Scientist: The target is methylmalonyl-CoA epimerase from Chlorobiales: MLVRIDHVAIAVRSIDAALATFSQLLGTEVLRITIEELPQHHVRVAFLSLGETRIEFLEPLSAQSPVAKFLDKHGEGLHHLAFASTNLEQDLHAAQKHGFQALSAPMRGAEQALVSFLHPKDLHGVLVELLEKAKPDLPPTA

The starting antibody Fv, numbered sequentially along each chain, is: VH: QVQLVQSGAEMKKPGASVKVSCKASGYISLFHLIHWVRQAPGQGLEWMGWILPYNGKTNYAQKFQDWVTMTRDTSINTAYMELRLRSDDTAVYYCAREVRRYDGPSLEDWGQGTLVTVSS VL: DIQMTQSPSFLSASVGDRVTITCRASQGISNNLAWYQQKPGKAPKLLIYAASSLHRGVPSRFGGSGSGTEFTLTISSLQPEDFATYYCQQNENLPWTFGPGTKVEIK

Modelled complex:
């Protein structure tokens, strides 16, 4: 079941520059942030937690990153919207039955979550991620 | 993977100052606070303060307010703790990186520690 | 300042035993408590944050519970590598303060 918005993702050239900007907007330099490098996806990810949801900043690690290609084409800006799933396989299957196109089989993303993306053509031009958080006792995927 | 590597052991006299360095390897955000914590021989852990690498803002425990200066050089990912030494300041000095996760903060990464010995 | 106490100060146990360490805060700290393990000559290592959240890479035999003023670290089946001193730490208010430690020794 899709139960909440997990995050709004923003493509940025620099995570620290984005955090500086958002610290000014939020009026605090004490930020609830985590950072993870995903070399297999050529991206650095920062989550900025804000209440029950969060902003995800995506910074490319190389010119080969899909985020670098996004930045070249569109500049910095909104990248995707993510929904939290209690069971990704079930929710992905149900979405496909309703005609939403999955862009990939489920894969491991940040925080070892299982993730899959839905094509924006079926979602008013919005790239949508479905994610299931990793459980504490699950083995690492690689 | 973040590693914090500290400068080597120091032997000093009371009234001298020591400057301990803490260099991060790997990526760290300028918005992760760097804390300094010390441990006297056979004793527990004592929080000294933190620095925000982004702008150099500091917060010192009141006990250390007139004695400690924390600085950083972001171009080399290095934090510094300088302490004007008293005879009871013999301790291992640790730097540690704070991470604030959605459910709370903690000191996730620690340097190996720097022994500072104060002898007359 | 928030004062932290720990019980017991020393604990002697056998491999395989269930170990329980208690931490008390002098005032309410909600769930703002972390647990650290320290071996002789080494830096502390984070085990648990937010009272009950297991840090990544920490074995599942470690668990934390409690809120307010009373907190517990449990090792469900003690292993030889768990021979260390354990510290609780509150992060509700500055200055951050640590408990005095609990030394776990093997019988």

Colleague: The structures, and every verdict on whether binding rises, falls or holds, are computed rather than measured.

Scientist: What does VL S30G do in the first round?

Colleague: VL S30, in CDR-L1, has no lasting contact with the target. The mutation is predicted to be neutral. Glycine makes no steady contact either, and the starting design remains the running best.

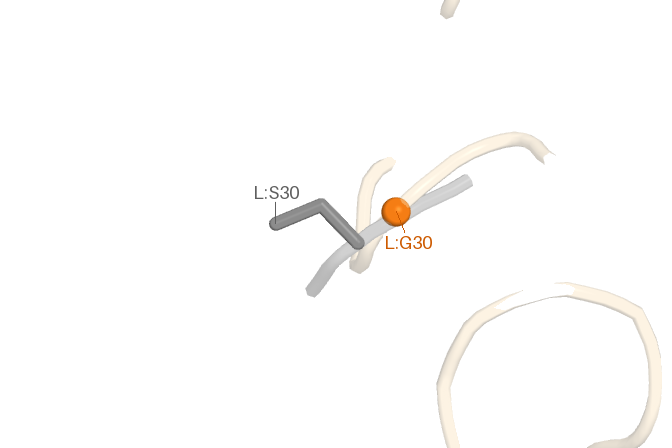
VL S30G, with the old side chain gray and the new orange; target residues, blue in close-ups, are too distant to appear. In every panel, a dashed line is a polar contact in that particular model; the discussion ignores those that don't recur across predictions.

Scientist: What about VH Y27R, I28K, R101E and G104A together?

Colleague: In CDR-H1, Y27 rests against target I35 and R44, while I28 grazes target D16. In CDR-H3, R101 contacts target T34 and hydrogen-bonds through its backbone to target R32, which G104 brushes. The set is predicted to weaken binding greatly and is dropped. No reliable bound structure emerges, so no single mutation can be blamed.

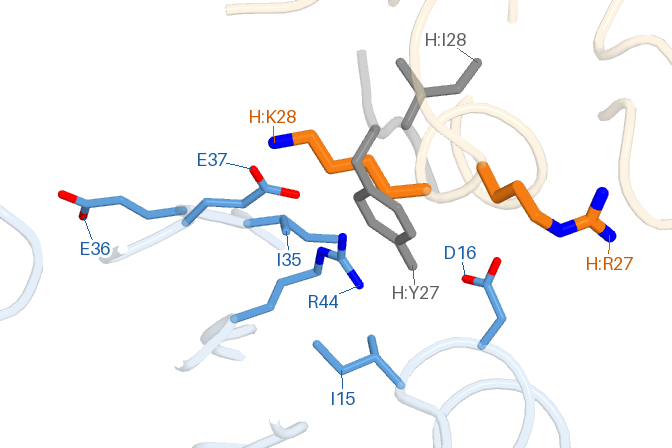
VH Y27R and I28K, laid onto the earlier pose, near target D16, I35 and R44.

Scientist: And VH N55Y?

Colleague: This CDR-H2 asparagine hydrogen-bonds to target E29. Tyrosine is expected to enhance affinity, giving a new running best. It lies against target E29 and hydrogen-bonds to target S23, so its longer reach probably helps by spanning loop and helix. VH F31 also gains contact with target D16, and VH W50 with target V30, although VH H32 loses target I35.

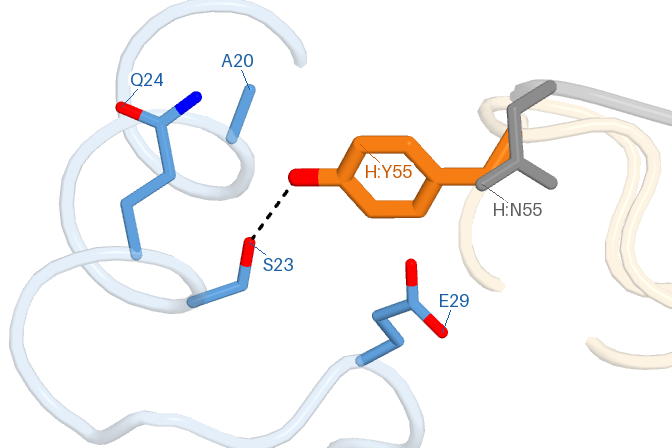
VH N55Y with target A20, S23, Q24 and E29.

Scientist: How does VH Y27F fare?

Colleague: The tyrosine sits against I35 and R44 on the target's strands. Removing its hydroxyl is predicted to be deleterious, so tyrosine stays. Phenylalanine keeps only target R44, and the antibody shifts. The hydroxyl may help seat the ring, though it has no evident hydrogen bond in the running best.

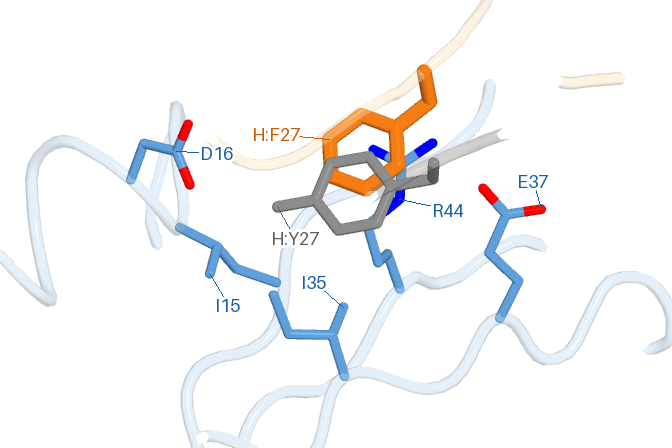
VH Y27F with target D16, I35, E37 and R44.

Scientist: What happens next door, with VH I28A?

Colleague: In the running best, VH I28 has no steady target contact. The variant is expected to be a weaker binder and is set aside. Alanine skims target D16 and the pose moves. Some contacts form, but VH L30, F31 and H32 lose packing against target D16, L31 and I33, respectively. Isoleucine may support the shape of CDR-H1 in this background.

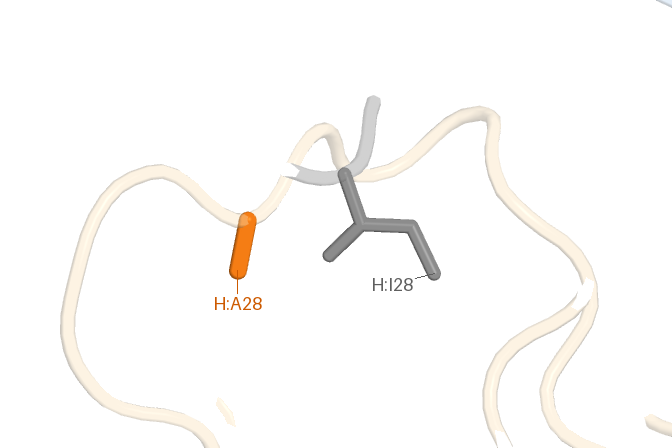
VH I28A, with no target residue near enough to draw.

Scientist: Suppose we combine VH Y27Q, L30Y, W50Y and R100F?

Colleague: VH Y27 meets target I35 and R44, VH L30 touches and backbone-bonds to target D16, and VH W50, in CDR-H2, contacts target V30. VH R100, in CDR-H3, lies along target V30 and R32, despite the latter's like charge, and pairs backbones with target I33. This combination is expected to reduce affinity sharply and is discarded. Without a trustworthy pose, the cause stays unresolved.

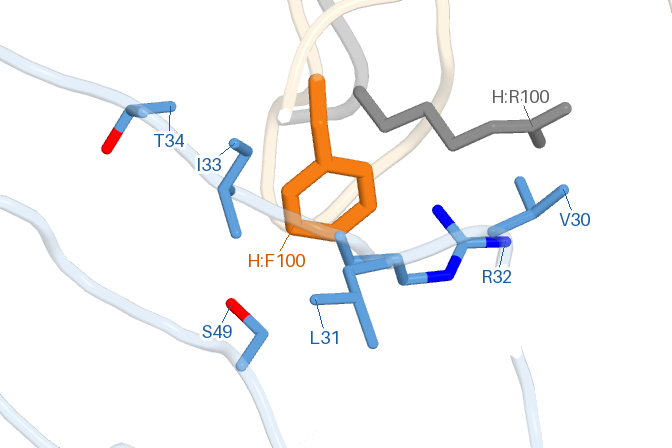
VH R100F, laid onto the earlier pose, with target V30, R32 and I33.

Scientist: What of VH I28A, V99I and Y102E with VL S53N?

Colleague: Neither VH I28 nor VL S53, in CDR-L2, steadily touches the target. In CDR-H3, V99 grazes target I33 and T34, and Y102 grazes target R32 and S49. Together the mutations are predicted to strengthen binding, and all four enter the running best.

VH E102 forms a salt bridge with target K133 and a backbone hydrogen bond to target R32. The other three gain no contacts, and VH L30 loses its packing on target D16. An acid plausibly suits this basic patch, but this round alone cannot assign credit.

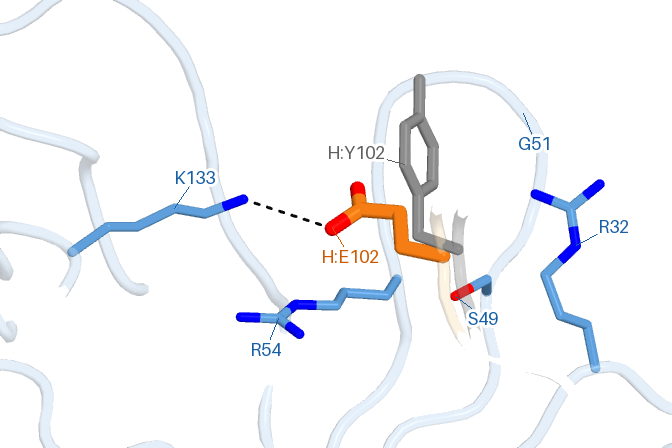
VH Y102E with target R32, S49, R54 and K133.

Scientist: How about VH L30Y, F31L, L52A and Y54F?

Colleague: VH L30 backbone-bonds to target D16, and VH F31 nestles among target D16, L19, A20 and L31. In CDR-H2, L52 touches target E29 and Y54 touches target A20. This variant is expected to be a much weaker binder and is not kept. It has no dependable pose, perhaps because several neighboring contacts are disturbed at once.

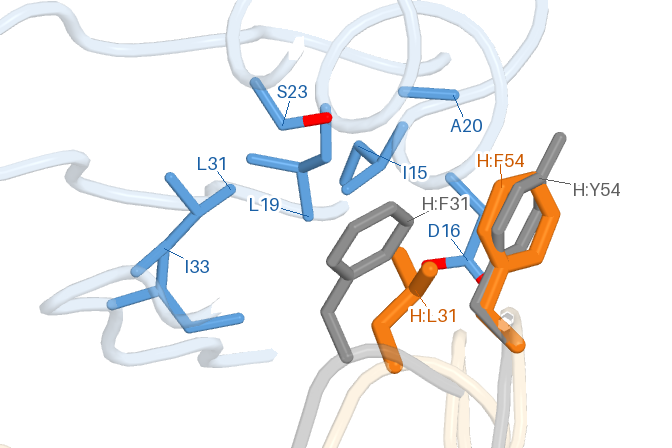
VH F31L and Y54F, laid onto the earlier pose, with target D16, L19, A20 and L31.

Scientist: What does the charge reversal VL E92R do?

Colleague: This CDR-L3 glutamate has no stable target partner. The swap is predicted to be neutral, leaving the running best unchanged. Arginine finds no partner either, which probably explains the tolerance, although VH E102 loses its backbone bond to target R32.

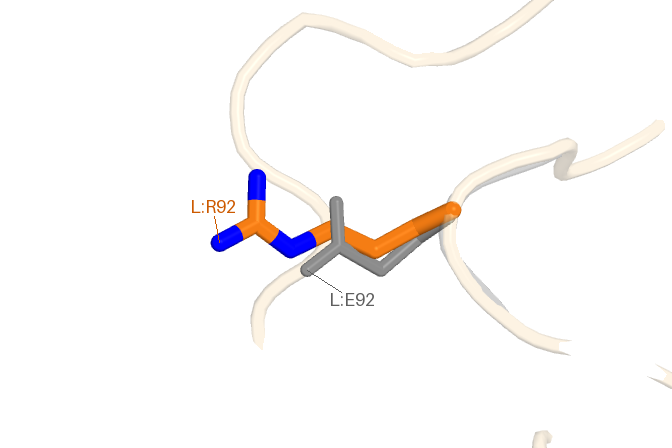
VL E92R, with no target residue close enough to show.

Scientist: And the opposite reversal, VH R100E?

Colleague: The arginine lies against target V30 and R32. Glutamate is predicted to be strongly deleterious, so arginine stays. No credible pose remains to explain why. An acid might seem suited to target R32, but the shorter side chain may sacrifice packing that matters more than charge.

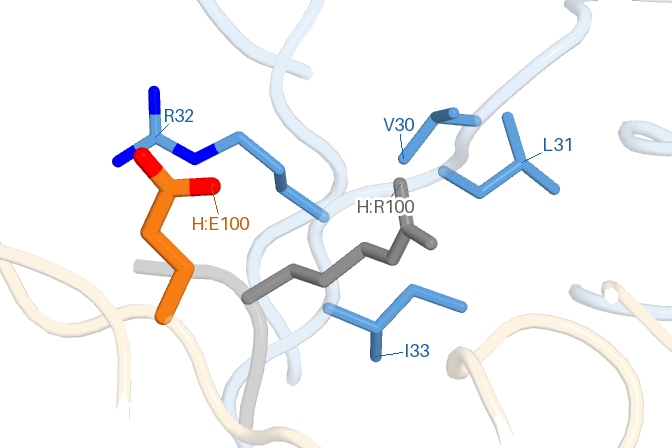
VH R100E with target V30, L31, R32 and I33.

Scientist: What if VH E102Y restores the original tyrosine?

Colleague: The glutamate has its salt bridge to target K133 and its backbone bond to target R32. Reverting is predicted to weaken binding greatly, so glutamate is retained. Tyrosine loses both and meets target E111 in a shifted pose, where VH Y27, F31 and H32 each lose a contact while others form. This isolates VH E102 as important in the current background, probably through charge pairing.

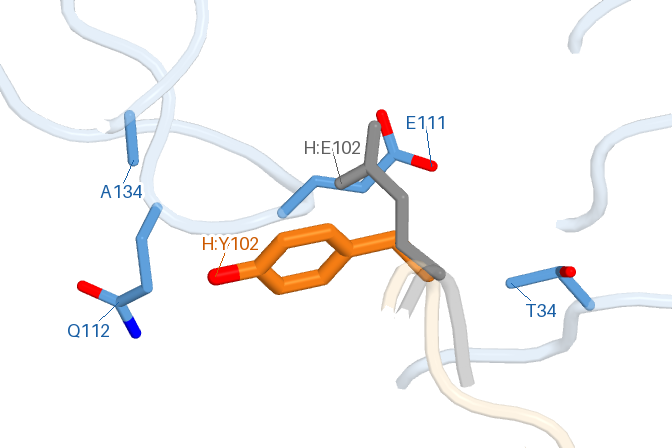
VH E102Y, with the old binder laid onto the new pose, near target T34, E111 and Q112.

Scientist: How does VH F31L do alone?

Colleague: The ring contacts target D16, L19, A20 and L31. Leucine is expected to reduce affinity and is not adopted. It keeps only target D16 and L19, while VH Y27 gains a hydrogen bond to target D16. Leucine seems too small to fill the space between the target's helix and loop.

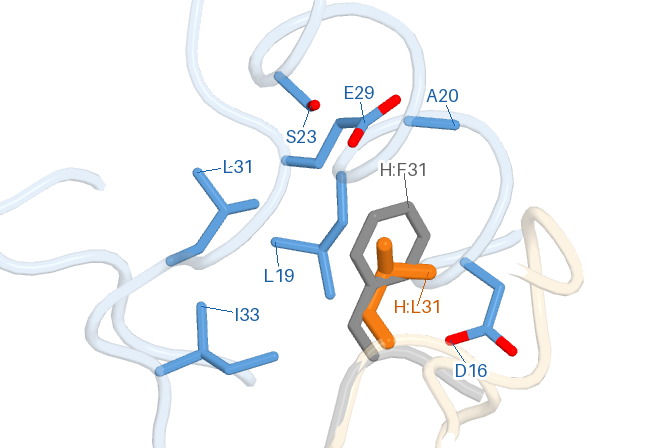
VH F31L with target D16, L19, A20 and L31.

Scientist: And VH L30I, Y55F and K57E with VL R56M?

Colleague: VH L30 backbone-bonds to target D16. VH Y55 hydrogen-bonds to target S23 and leans on target E29, the salt-bridge partner of K57 in CDR-H2. VL R56, in CDR-L2, touches target P140. The set is predicted to be highly deleterious and is rejected. There is no reliable pose. Losing the hydroxyl and placing an acid beside target E29 are plausible causes, but neither is isolated.

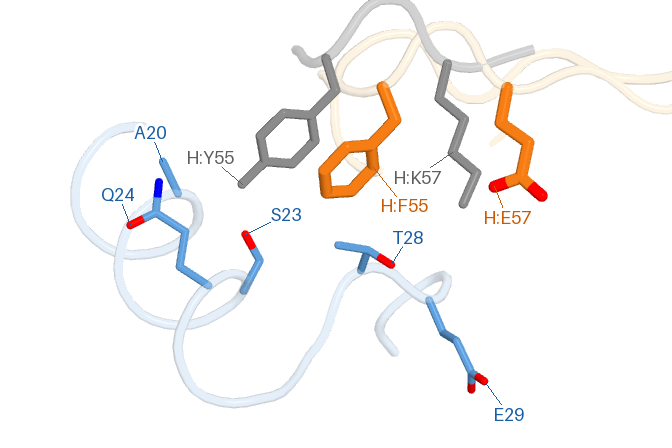
VH Y55F and K57E with target S23, Q24 and E29.

Scientist: What does VH R100W give?

Colleague: Arginine again starts against target V30 and R32. Tryptophan is predicted to leave binding about the same, so the running best stands. It covers target R32 and I33 and pairs backbones with the latter. Positive charge thus appears dispensable here if a large side chain supplies packing.

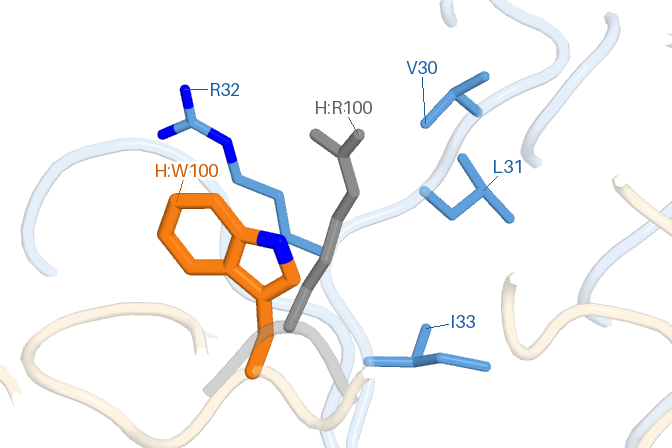
VH R100W with target V30, L31, R32 and I33.

Scientist: And VH P105T?

Colleague: This CDR-H3 proline makes no sustained target contact. Threonine is predicted to be beneficial and joins the running best. It has no steady contact either, but VH E102 gains a salt bridge to target R54 while losing its backbone bond to target R32. Replacing the rigid proline may let the loop position that acid better.

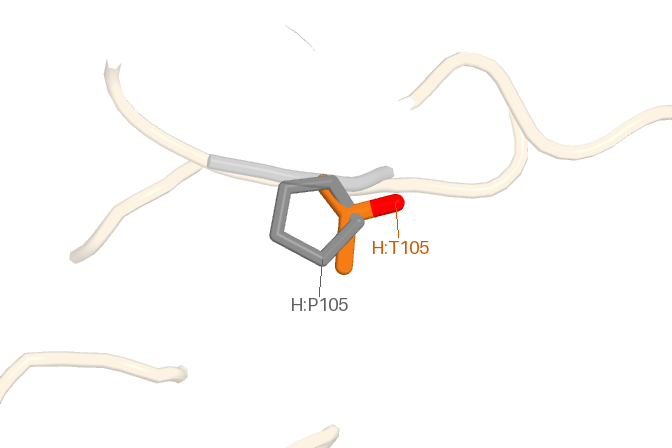
VH P105T, with no target residue within drawing range.

Scientist: Which design is best overall?

Colleague: The one carrying VH I28A, N55Y, V99I, Y102E and P105T with VL S53N, which is expected to be a far stronger binder than the start: VH: QVQLVQSGAEMKKPGASVKVSCKASGYASLFHLIHWVRQAPGQGLEWMGWILPYYGKTNYAQKFQDWVTMTRDTSINTAYMELRLRSDDTAVYYCAREIRREDGTSLEDWGQGTLVTVSS VL: DIQMTQSPSFLSASVGDRVTITCRASQGISNNLAWYQQKPGKAPKLLIYAASNLHRGVPSRFGGSGSGTEFTLTISSLQPEDFATYYCQQNENLPWTFGPGTKVEIK

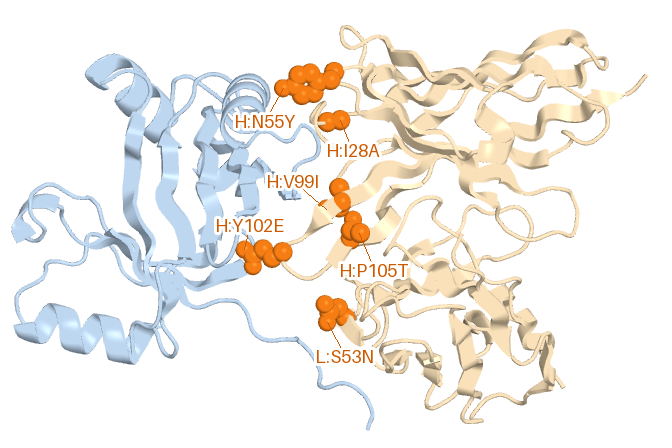
The final complex, target pale blue and binder pale orange, with side chains that differ from the start as orange spheres.

Scientist: So what does this target want from a binder?

Colleague: The predictions favor an interface carried by VH, with tyrosine at 27 against target I35 and R44, phenylalanine at 31 between helix and loop, and tyrosine at 55 reaching target S23. They favor glutamate at VH 102 facing target R54 and K133, apparently helped by threonine at VH 105. VH 100 suits arginine or tryptophan, lying along target R32 with a backbone bond to target I33. The final model also pairs VH K57 with target E29, and VH S29 and the VH L30 backbone with target D16, though none is tested alone.

The predictions argue against an acid at VH 100, leucine at VH 31, losing the VH Y27 hydroxyl, or replacing several established contact residues at once.